Design review of a nanobody against a Bacillota HTH cro/C1-type domain-containing protein

The starting nanobody covered a largely helical surface of the target, an HTH cro/C1-type domain-containing protein from Bacillota, where aromatic rings lay among charged and polar side chains. All structures and outcomes described here were model predictions, and none was an experimental result.

Target sequence: MDYKVQLNKRKTGENIYFLIEQSKYTREDVADYLQLASPRVIYDWENGTKMPSTENLFNLAKLFKVQIEDILAI

Starting nanobody sequence: QVQLAESGGGLVQAGGSLRLSCAASGRIPGFGIDGWFRQAPGKERDFVAGIGKYDGKTYYADSVKGRFTITRDNYKNTLYLQMDSLKPEDTAVYYCKGRYYDSSAGIMYYVWGQGTLVTVSS

Co-folded model of the target and the binder:
Amino acid sequence: MDYKVQLNKRKTGENIYFLIEQSKYTREDVADYLQLASPRVIYDWENGTKMPSTENLFNLAKLFKVQIEDILAI
Amino acid sequence: QVQLAESGGGLVQAGGSLRLSCAASGRIPGFGIDGWFRQAPGKERDFVAGIGKYDGKTYYADSVKGRFTITRDNYKNTLYLQMDSLKPEDTAVYYCKGRYYDSSAGIMYYVWGQGTLVTVSS
Repeated sequence: MDYKVQLNKRKTGENIYFLIEQSKYTREDVADYLQLASPRVIYDWENGTKMPSTENLFNLAKLFKVQIEDILAI
Repeated sequence: QVQLAESGGGLVQAGGSLRLSCAASGRIPGFGIDGWFRQAPGKERDFVAGIGKYDGKTYYADSVKGRFTITRDNYKNTLYLQMDSLKPEDTAVYYCKGRYYDSSAGIMYYVWGQGTLVTVSS
């Protein structure tokens, strides 16, 4: 098996979506935590049209008490 | 343009089973039903179960793991929740939820069902 893998934005987005749905946080709460201007980019992540930055991934993992690998999918 | 309708709720004895159904009427491209929630009187609406639209990965609240099973029939555009080993604390109105993303507007639209009451007596 080759070392290189391809991240899957759609599956990653679903992981983010359901992490938030399982939580007590609104998308507005998550945006405030990440210091985003609005939840719009979170919707982009959830739908798989954008990938969170490395910094946003670390902070999402801290917020939901998971590993980055629980958020990222292949 | 899409409406969701839950069915299958009712009164059941503790230890019993119920199967909830959620059917979509109408259509929007990209719309999918993906989750069940519940709300007990005086409490916030809580997540129960979800199912991913691309790979069918399932998600469950800890309180229902091993007792509830979410499934989806993509042909009928219908979501199901099999609820086994029911407890009085499962008493709630159960809602299904769907969503679609409008990429041109950058907006996620959510559609909720009207809910179906499940009462579990001791």

Residues are numbered sequentially along each chain, without an antibody numbering scheme. The binder's CDR1 met target Tyr17 and Phe18, while CDR2 lay along target Arg10, Lys11, Glu14, Asn15 and Phe18. Framework residues Phe37 and Phe47 rested against target Glu21, and CDR3 reached from there across target Tyr17 to Tyr43, Asp44 and Asn47. Each candidate made replacements in the binder and was compared with the running best, initially this starting design.

1. The first candidate changed tyrosine 101 to arginine and tyrosine 110 to tryptophan, both in CDR3. Tyr101 had rested against target Tyr43, Asp44 and Asn47 and hydrogen-bonded to Asp44, while Tyr110 had grazed target Tyr17, Arg27, Tyr43 and Glu46. The binder was predicted to be far looser than the running best, and both replacements were dropped. No reliable binding arrangement emerged, so neither could be singled out.

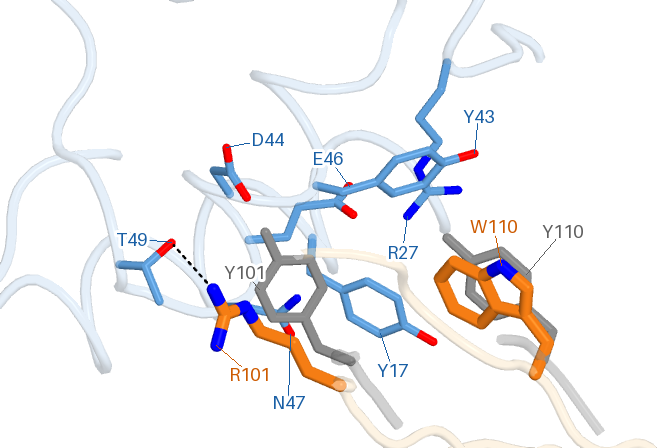
Tyrosine 101 to arginine and tyrosine 110 to tryptophan near target Tyr17, Tyr43, Asp44 and Asn47, with old side chains gray, new ones orange and target residues blue. In every panel, a dashed line is a polar contact in that particular model; only those that persist from model to model count as bonds in the text.

2. Tyrosine 110 to arginine was made alone, replacing the ring that had brushed target Tyr17, Arg27, Tyr43 and Glu46. This variant was predicted to bind better and became the running best. Arg110 formed a salt bridge with target Glu21, and binder Lys97 gained a hydrogen bond to target Tyr17. The new charge pair probably outweighed any repulsion from the nearby target Arg27.

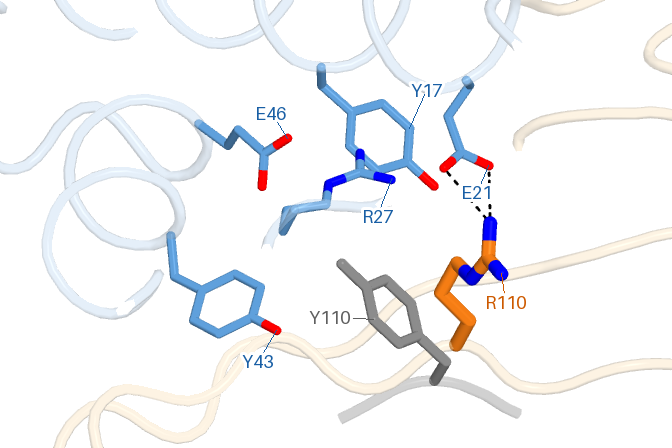
Tyrosine 110 to arginine, with target Tyr17, Glu21 and Arg27.

3. Tyrosine 101 to leucine removed the CDR3 ring that lay against target Tyr43 and Asn47 and hydrogen-bonded to Asp44. With this replacement, predicted binding was about unchanged, and the running best stood. Leu101 kept only the contact with Asn47, while binder Met108 gained one with target Tyr17. The ring and its hydrogen bond therefore appeared dispensable.

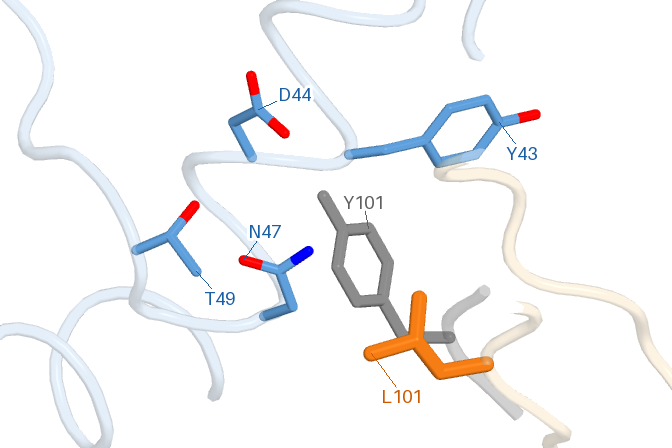
Tyrosine 101 to leucine, with target Tyr43, Asp44 and Asn47.

4. Tyrosine 59 to glycine removed a CDR2 side chain that had hydrogen-bonded to target Asn15 and leaned on target Phe18. The variant behaved in the model as a severely compromised binder and was discarded. It could not be placed on the target with confidence. The aromatic contact probably served as an anchor, although glycine may also have loosened the local backbone.

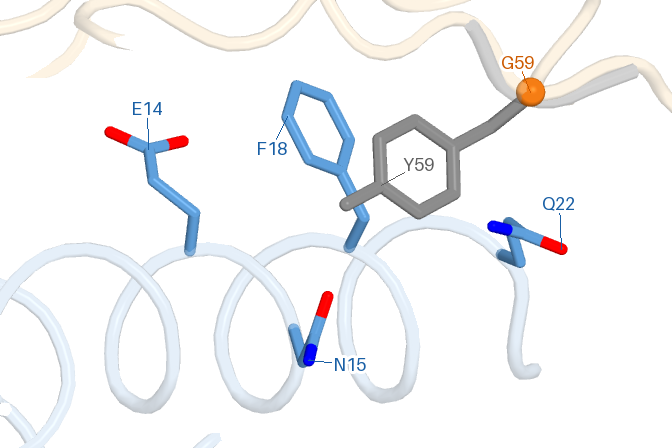
Tyrosine 59 to glycine, with target Asn15, Phe18 and Gln22.

5. This candidate combined isoleucine 107 to lysine with arginine 110 to tyrosine in CDR3. Ile107 had just reached target Tyr43, and Arg110 had paired with target Glu21. Predicted binding was looser than for the running best, and neither was kept. Lys107 found no lasting partner, Tyr110 returned to glancing contacts, and binder Asp34 and Lys97 lost their hydrogen bonds to target Tyr17. Undoing the salt bridge from candidate 2 could explain the decline, leaving the lysine's effect unknown.

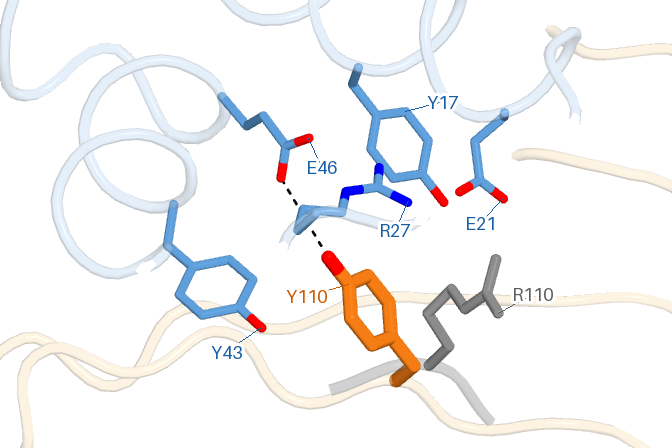
Arginine 110 to tyrosine, with target Tyr17, Glu21 and Arg27.

6. Lysine 97 to isoleucine and arginine 110 to glutamate replaced the two CDR3 residues paired with target Glu21, of which Lys97 also hydrogen-bonded to target Tyr17. The variant was expected to bind far worse and was set aside. Neither new side chain held a contact, and binder Lys57 and Tyr101 lost hydrogen bonds. The likely cause was that Glu21 had lost both positive partners and gained a negative neighbor.

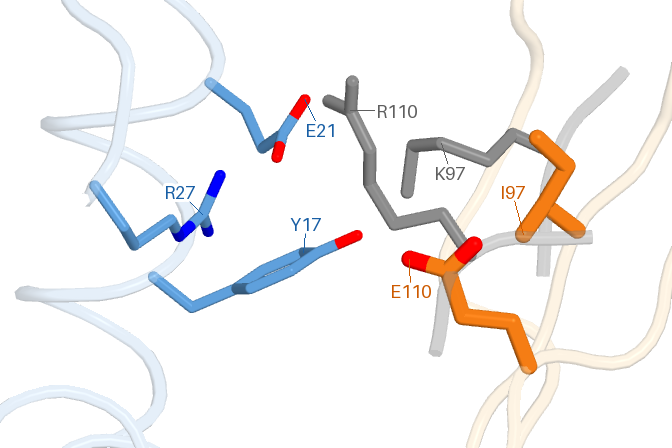
Lysine 97 to isoleucine and arginine 110 to glutamate, with target Tyr17, Glu21 and Arg27.

7. Aspartate 34 to glutamate in CDR1 came with glycine 106 to alanine in CDR3. Asp34 had touched target Tyr17 and Phe18 and hydrogen-bonded to Tyr17, while Gly106 had skimmed target Arg40 and Tyr43. Together they sharply compromised predicted binding and were rejected. Glu34 kept the hydrogen bond but left Phe18, Ala106 made only light contacts, and binder Arg110 lost target Glu21. The longer acid may have displaced its neighbors, though the alanine could have contributed.

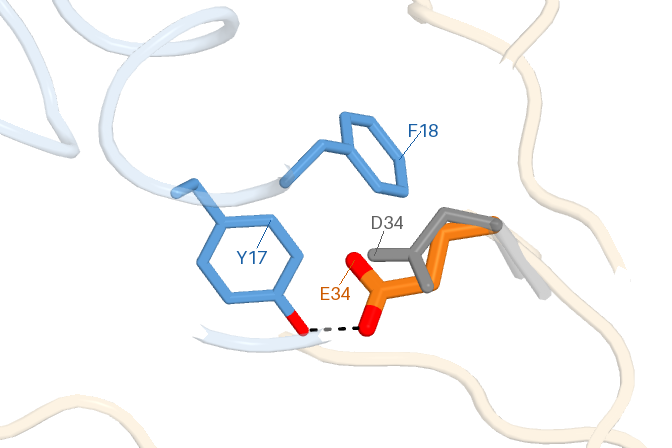
Aspartate 34 to glutamate, with target Tyr17 and Phe18.

8. Aspartate 34 to phenylalanine, made alone, put a ring where the short acid had met target Tyr17 and Phe18. The variant was modelled as a much weaker binder and was not kept. Phe34 only grazed Phe18. Binder Lys97 lost its hydrogen bond to Tyr17, and binder Arg99 lost a salt bridge it had been making with target Glu14. The small aspartate may have helped to position these positive CDR3 side chains, which a bulky, uncharged ring could not do.

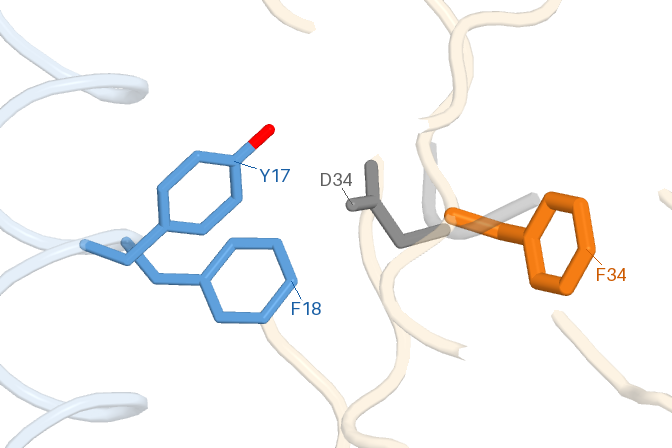
Aspartate 34 to phenylalanine, with target Tyr17 and Phe18.

9. Glycine 52 to lysine and aspartate 55 to asparagine were paired in CDR2. Gly52 had lightly touched target Glu14 and Phe18, and Asp55 had sat near the like charge of Glu14. The predicted binding was far looser, so the running best remained. No dependable complex was obtained. Although both charge changes looked suited to Glu14, the long lysine may have lacked room.

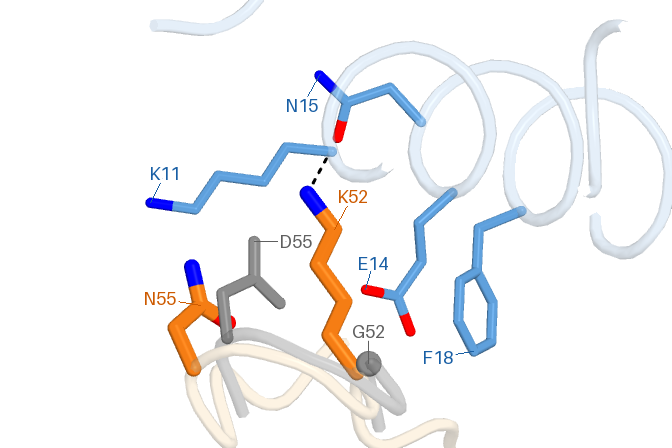
Glycine 52 to lysine and aspartate 55 to asparagine, with target Lys11, Glu14 and Phe18.

10. Glycine 52 to tyrosine was made alone at that same light contact with target Glu14 and Phe18. This variant was predicted to bind far worse and was dropped. Again the model found no trustworthy placement. Together with the lysine result, this suggested that position 52 could not hold a large side chain.

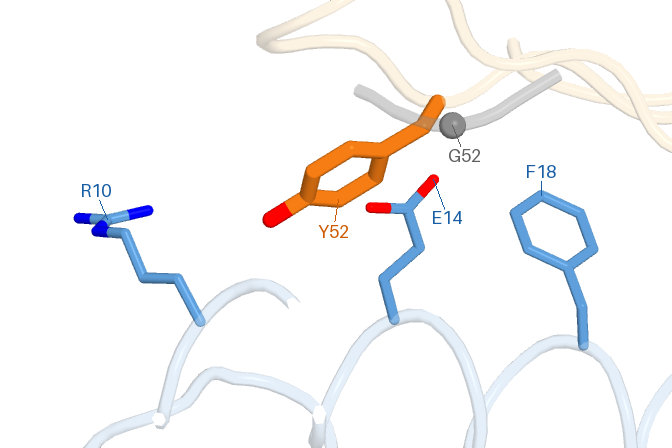
Glycine 52 to tyrosine, with target Arg10, Glu14 and Phe18.

11. Aspartate 34 to glycine was combined with glycine 106 to aspartate. The old residues had met target Tyr17 and Phe18, and the edges of target Arg40 and Tyr43, respectively. The pair weakened predicted binding and was discarded. Gly34 scarcely reached Phe18, Asp106 found no stable partner, and binder Lys97 lost its hydrogen bond to Tyr17. The milder decline than with larger residues at 34 hinted that a gap cost less than crowding, but the second replacement clouded that comparison.

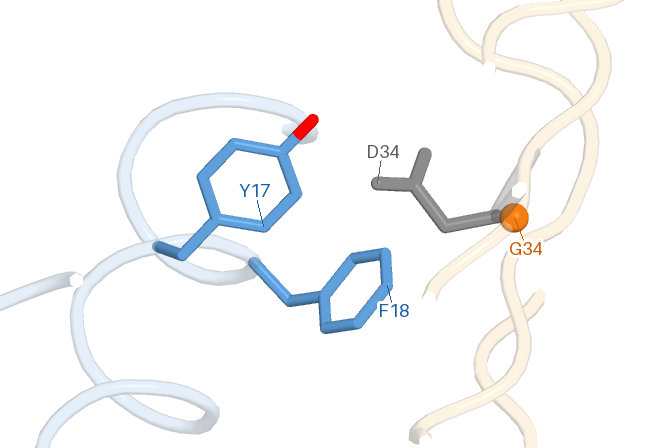
Aspartate 34 to glycine, with target Tyr17 and Phe18.

12. Aspartate 34 to tyrosine and tyrosine 101 to methionine replaced residues hydrogen-bonded to target Tyr17 and Asp44, respectively. The variant behaved computationally as a badly compromised binder and was rejected. Tyr34 lay against target Tyr17 and Phe18, and Met101 brushed target Asn47, but binder Arg99 and Arg110 lost their salt bridges. Since leucine had been tolerated at 101 and phenylalanine had not at 34, the new ring was the likelier cause.

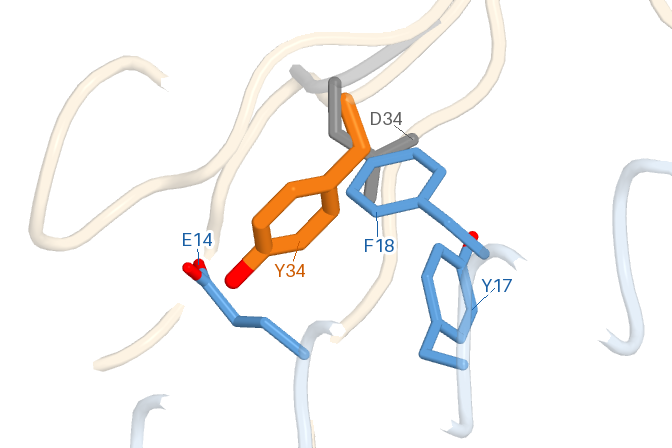
Aspartate 34 to tyrosine, with target Glu14, Tyr17 and Phe18.

13. Arginine 99 to valine shortened a CDR3 residue that had paired with target Glu14 and lain along target Tyr17. The binder was computed to be far looser than the running best, and the arginine stayed. Val99 still touched Tyr17, but the salt bridge disappeared, as did binder Tyr101's hydrogen bond to target Asp44. Nonpolar contact apparently could not substitute for the arginine's reach and charge.

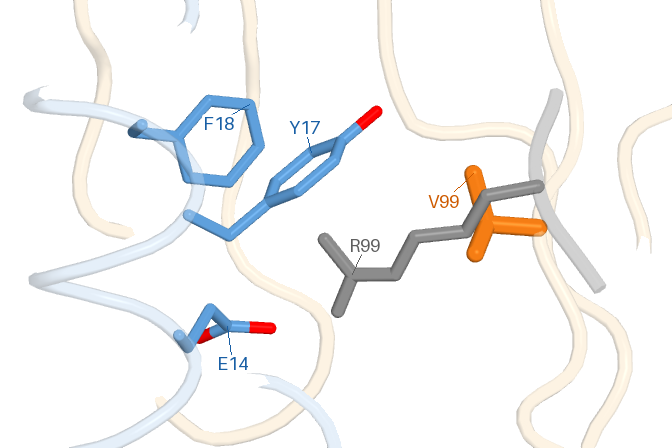
Arginine 99 to valine, with target Glu14, Tyr17 and Phe18.

14. Glycine 52 to serine and lysine 53 to proline altered adjacent CDR2 residues. Gly52 had skimmed target Glu14 and Phe18, and the backbone of Lys53 had hydrogen-bonded to Glu14. The variant was predicted to bind better, and both replacements entered the running best. Ser52 touched and hydrogen-bonded to Glu14, Pro53 only brushed it, and binder Tyr54 gained contact with target Lys11. Serine was plausibly small enough to fit, and proline may have stiffened the loop, but their contributions were not separated.

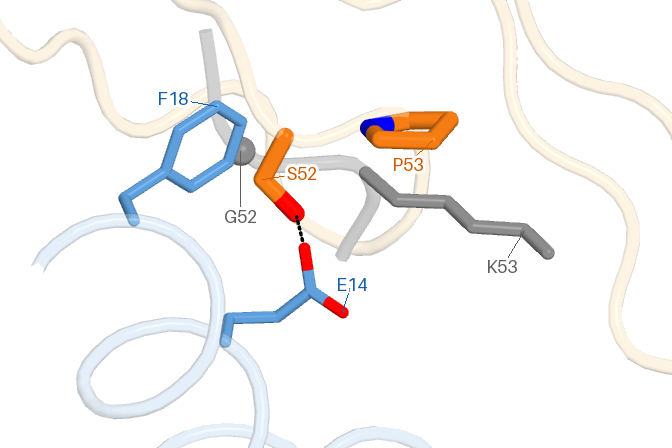
Glycine 52 to serine and lysine 53 to proline, with target Glu14 and Phe18.

15. Aspartate 55 to asparagine in CDR2 came with serine 104 to valine in CDR3. Asp55 had by then only grazed target Lys11, and Ser104 had no persistent contact. The pair improved predicted binding and was carried forward. The binder shifted on the target, and Asn55 hydrogen-bonded to target Asp70, while Val104 remained without a partner. Binder Pro53 reached target Phe18 and binder Tyr54 hydrogen-bonded to target Glu14, whereas binder Asp34 lost its hydrogen bond to target Tyr17. A neutral amide probably suited Asp70 better than an acid would, although a role for valine was not excluded. The result also pointed to Lys52 as the likelier problem in candidate 9.

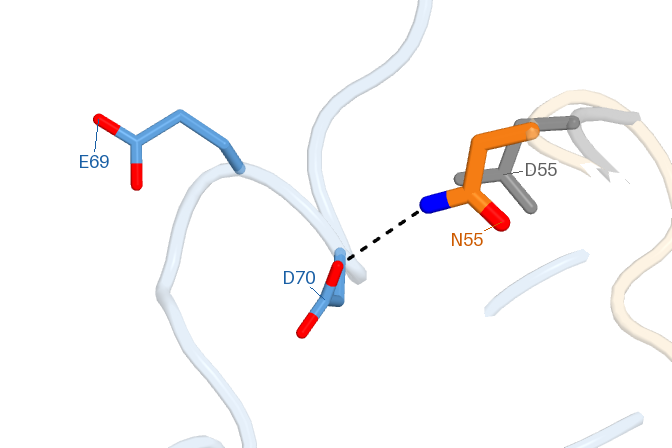
Aspartate 55 to asparagine, with target Glu69 and Asp70 and the old binder laid onto the new pose.

16. Serine 103 to aspartate and tyrosine 109 to glutamate added two acids to CDR3. Ser103 had held no contact, and Tyr109 had brushed target Tyr17. The variant behaved in the model as roughly equivalent to the running best and was not adopted. Asp103 just reached target Arg10, and Glu109 grazed Tyr17, suggesting that both positions were peripheral.

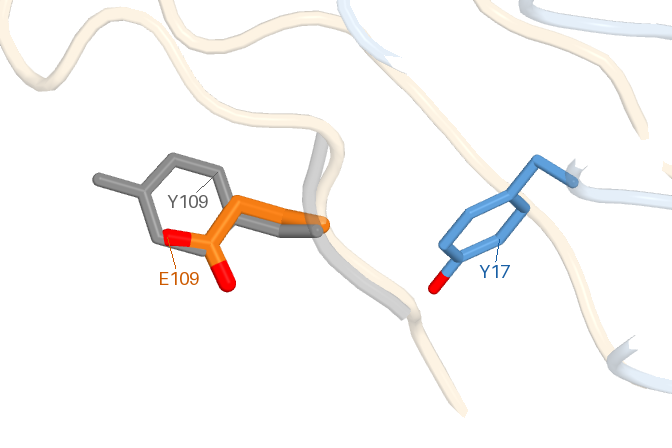
Tyrosine 109 to glutamate, with target Tyr17.

17. Isoleucine 107 to glutamate replaced a CDR3 residue that now lightly touched target Asn47. The binder was predicted to be far looser than the running best, and the isoleucine stayed. Glu107 grazed target Tyr43, and the backbone hydrogen bonds from binder Met108 to target Asn47 and from binder Arg110 to target Tyr17 were lost. The isoleucine's slight contact did not explain so large a decline, so it may have supported the loop's shape.

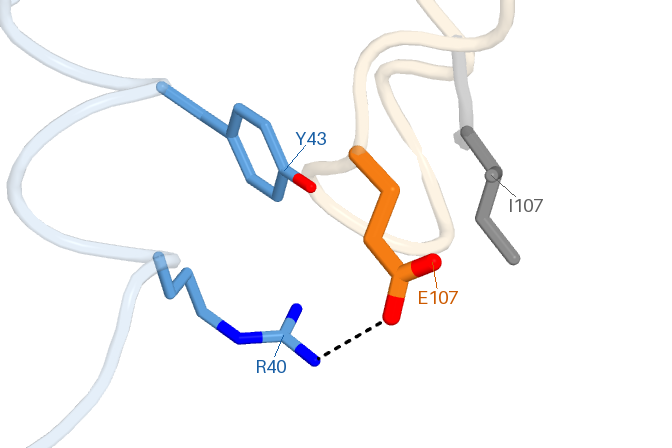
Isoleucine 107 to glutamate, with target Arg40 and Tyr43 and the old binder laid onto the new pose.

Candidate 15 was the best design overall, with a confidently modelled interface and far better predicted binding than the start. It carried glycine 52 to serine, lysine 53 to proline, aspartate 55 to asparagine, serine 104 to valine and tyrosine 110 to arginine.

Final nanobody sequence: QVQLAESGGGLVQAGGSLRLSCAASGRIPGFGIDGWFRQAPGKERDFVAGISPYNGKTYYADSVKGRFTITRDNYKNTLYLQMDSLKPEDTAVYYCKGRYYDSVAGIMYRVWGQGTLVTVSS

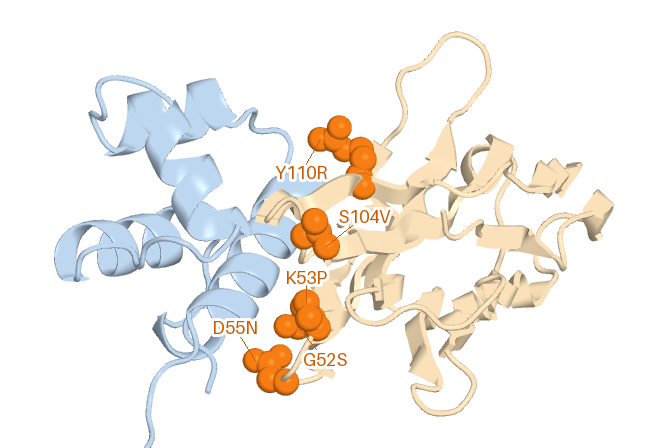
The whole final complex, with the target pale blue, the binder pale orange and side chains that differ from the start as orange spheres.

Against this target, the predictions favored long, positive side chains facing its glutamates, with binder Arg99 at Glu14 and binder Lys97 and Arg110 at Glu21. They also favored an aromatic residue at binder position 59, where tyrosine finally covered target Phe18, Leu19, Gln22 and Val66. Binder Asp34, Ser52 and Pro53 gathered compact side chains around the same Phe18. The final model placed binder Asn55 and Lys57 at target Asp70, Tyr54 at target Glu14, and Met108 against target Glu14 and Tyr17, though none of these was tested alone.

The predictions disfavored large residues at binder positions 34 and 52, removal of the ring at 59, loss of the positive charges, and glutamate at 107. Aspartate remained the preferred residue at 34, even though its hydrogen bond did not survive the shift. Positions 101, 103 and 109 appeared more forgiving, but the replacements tolerated there brought no predicted gain.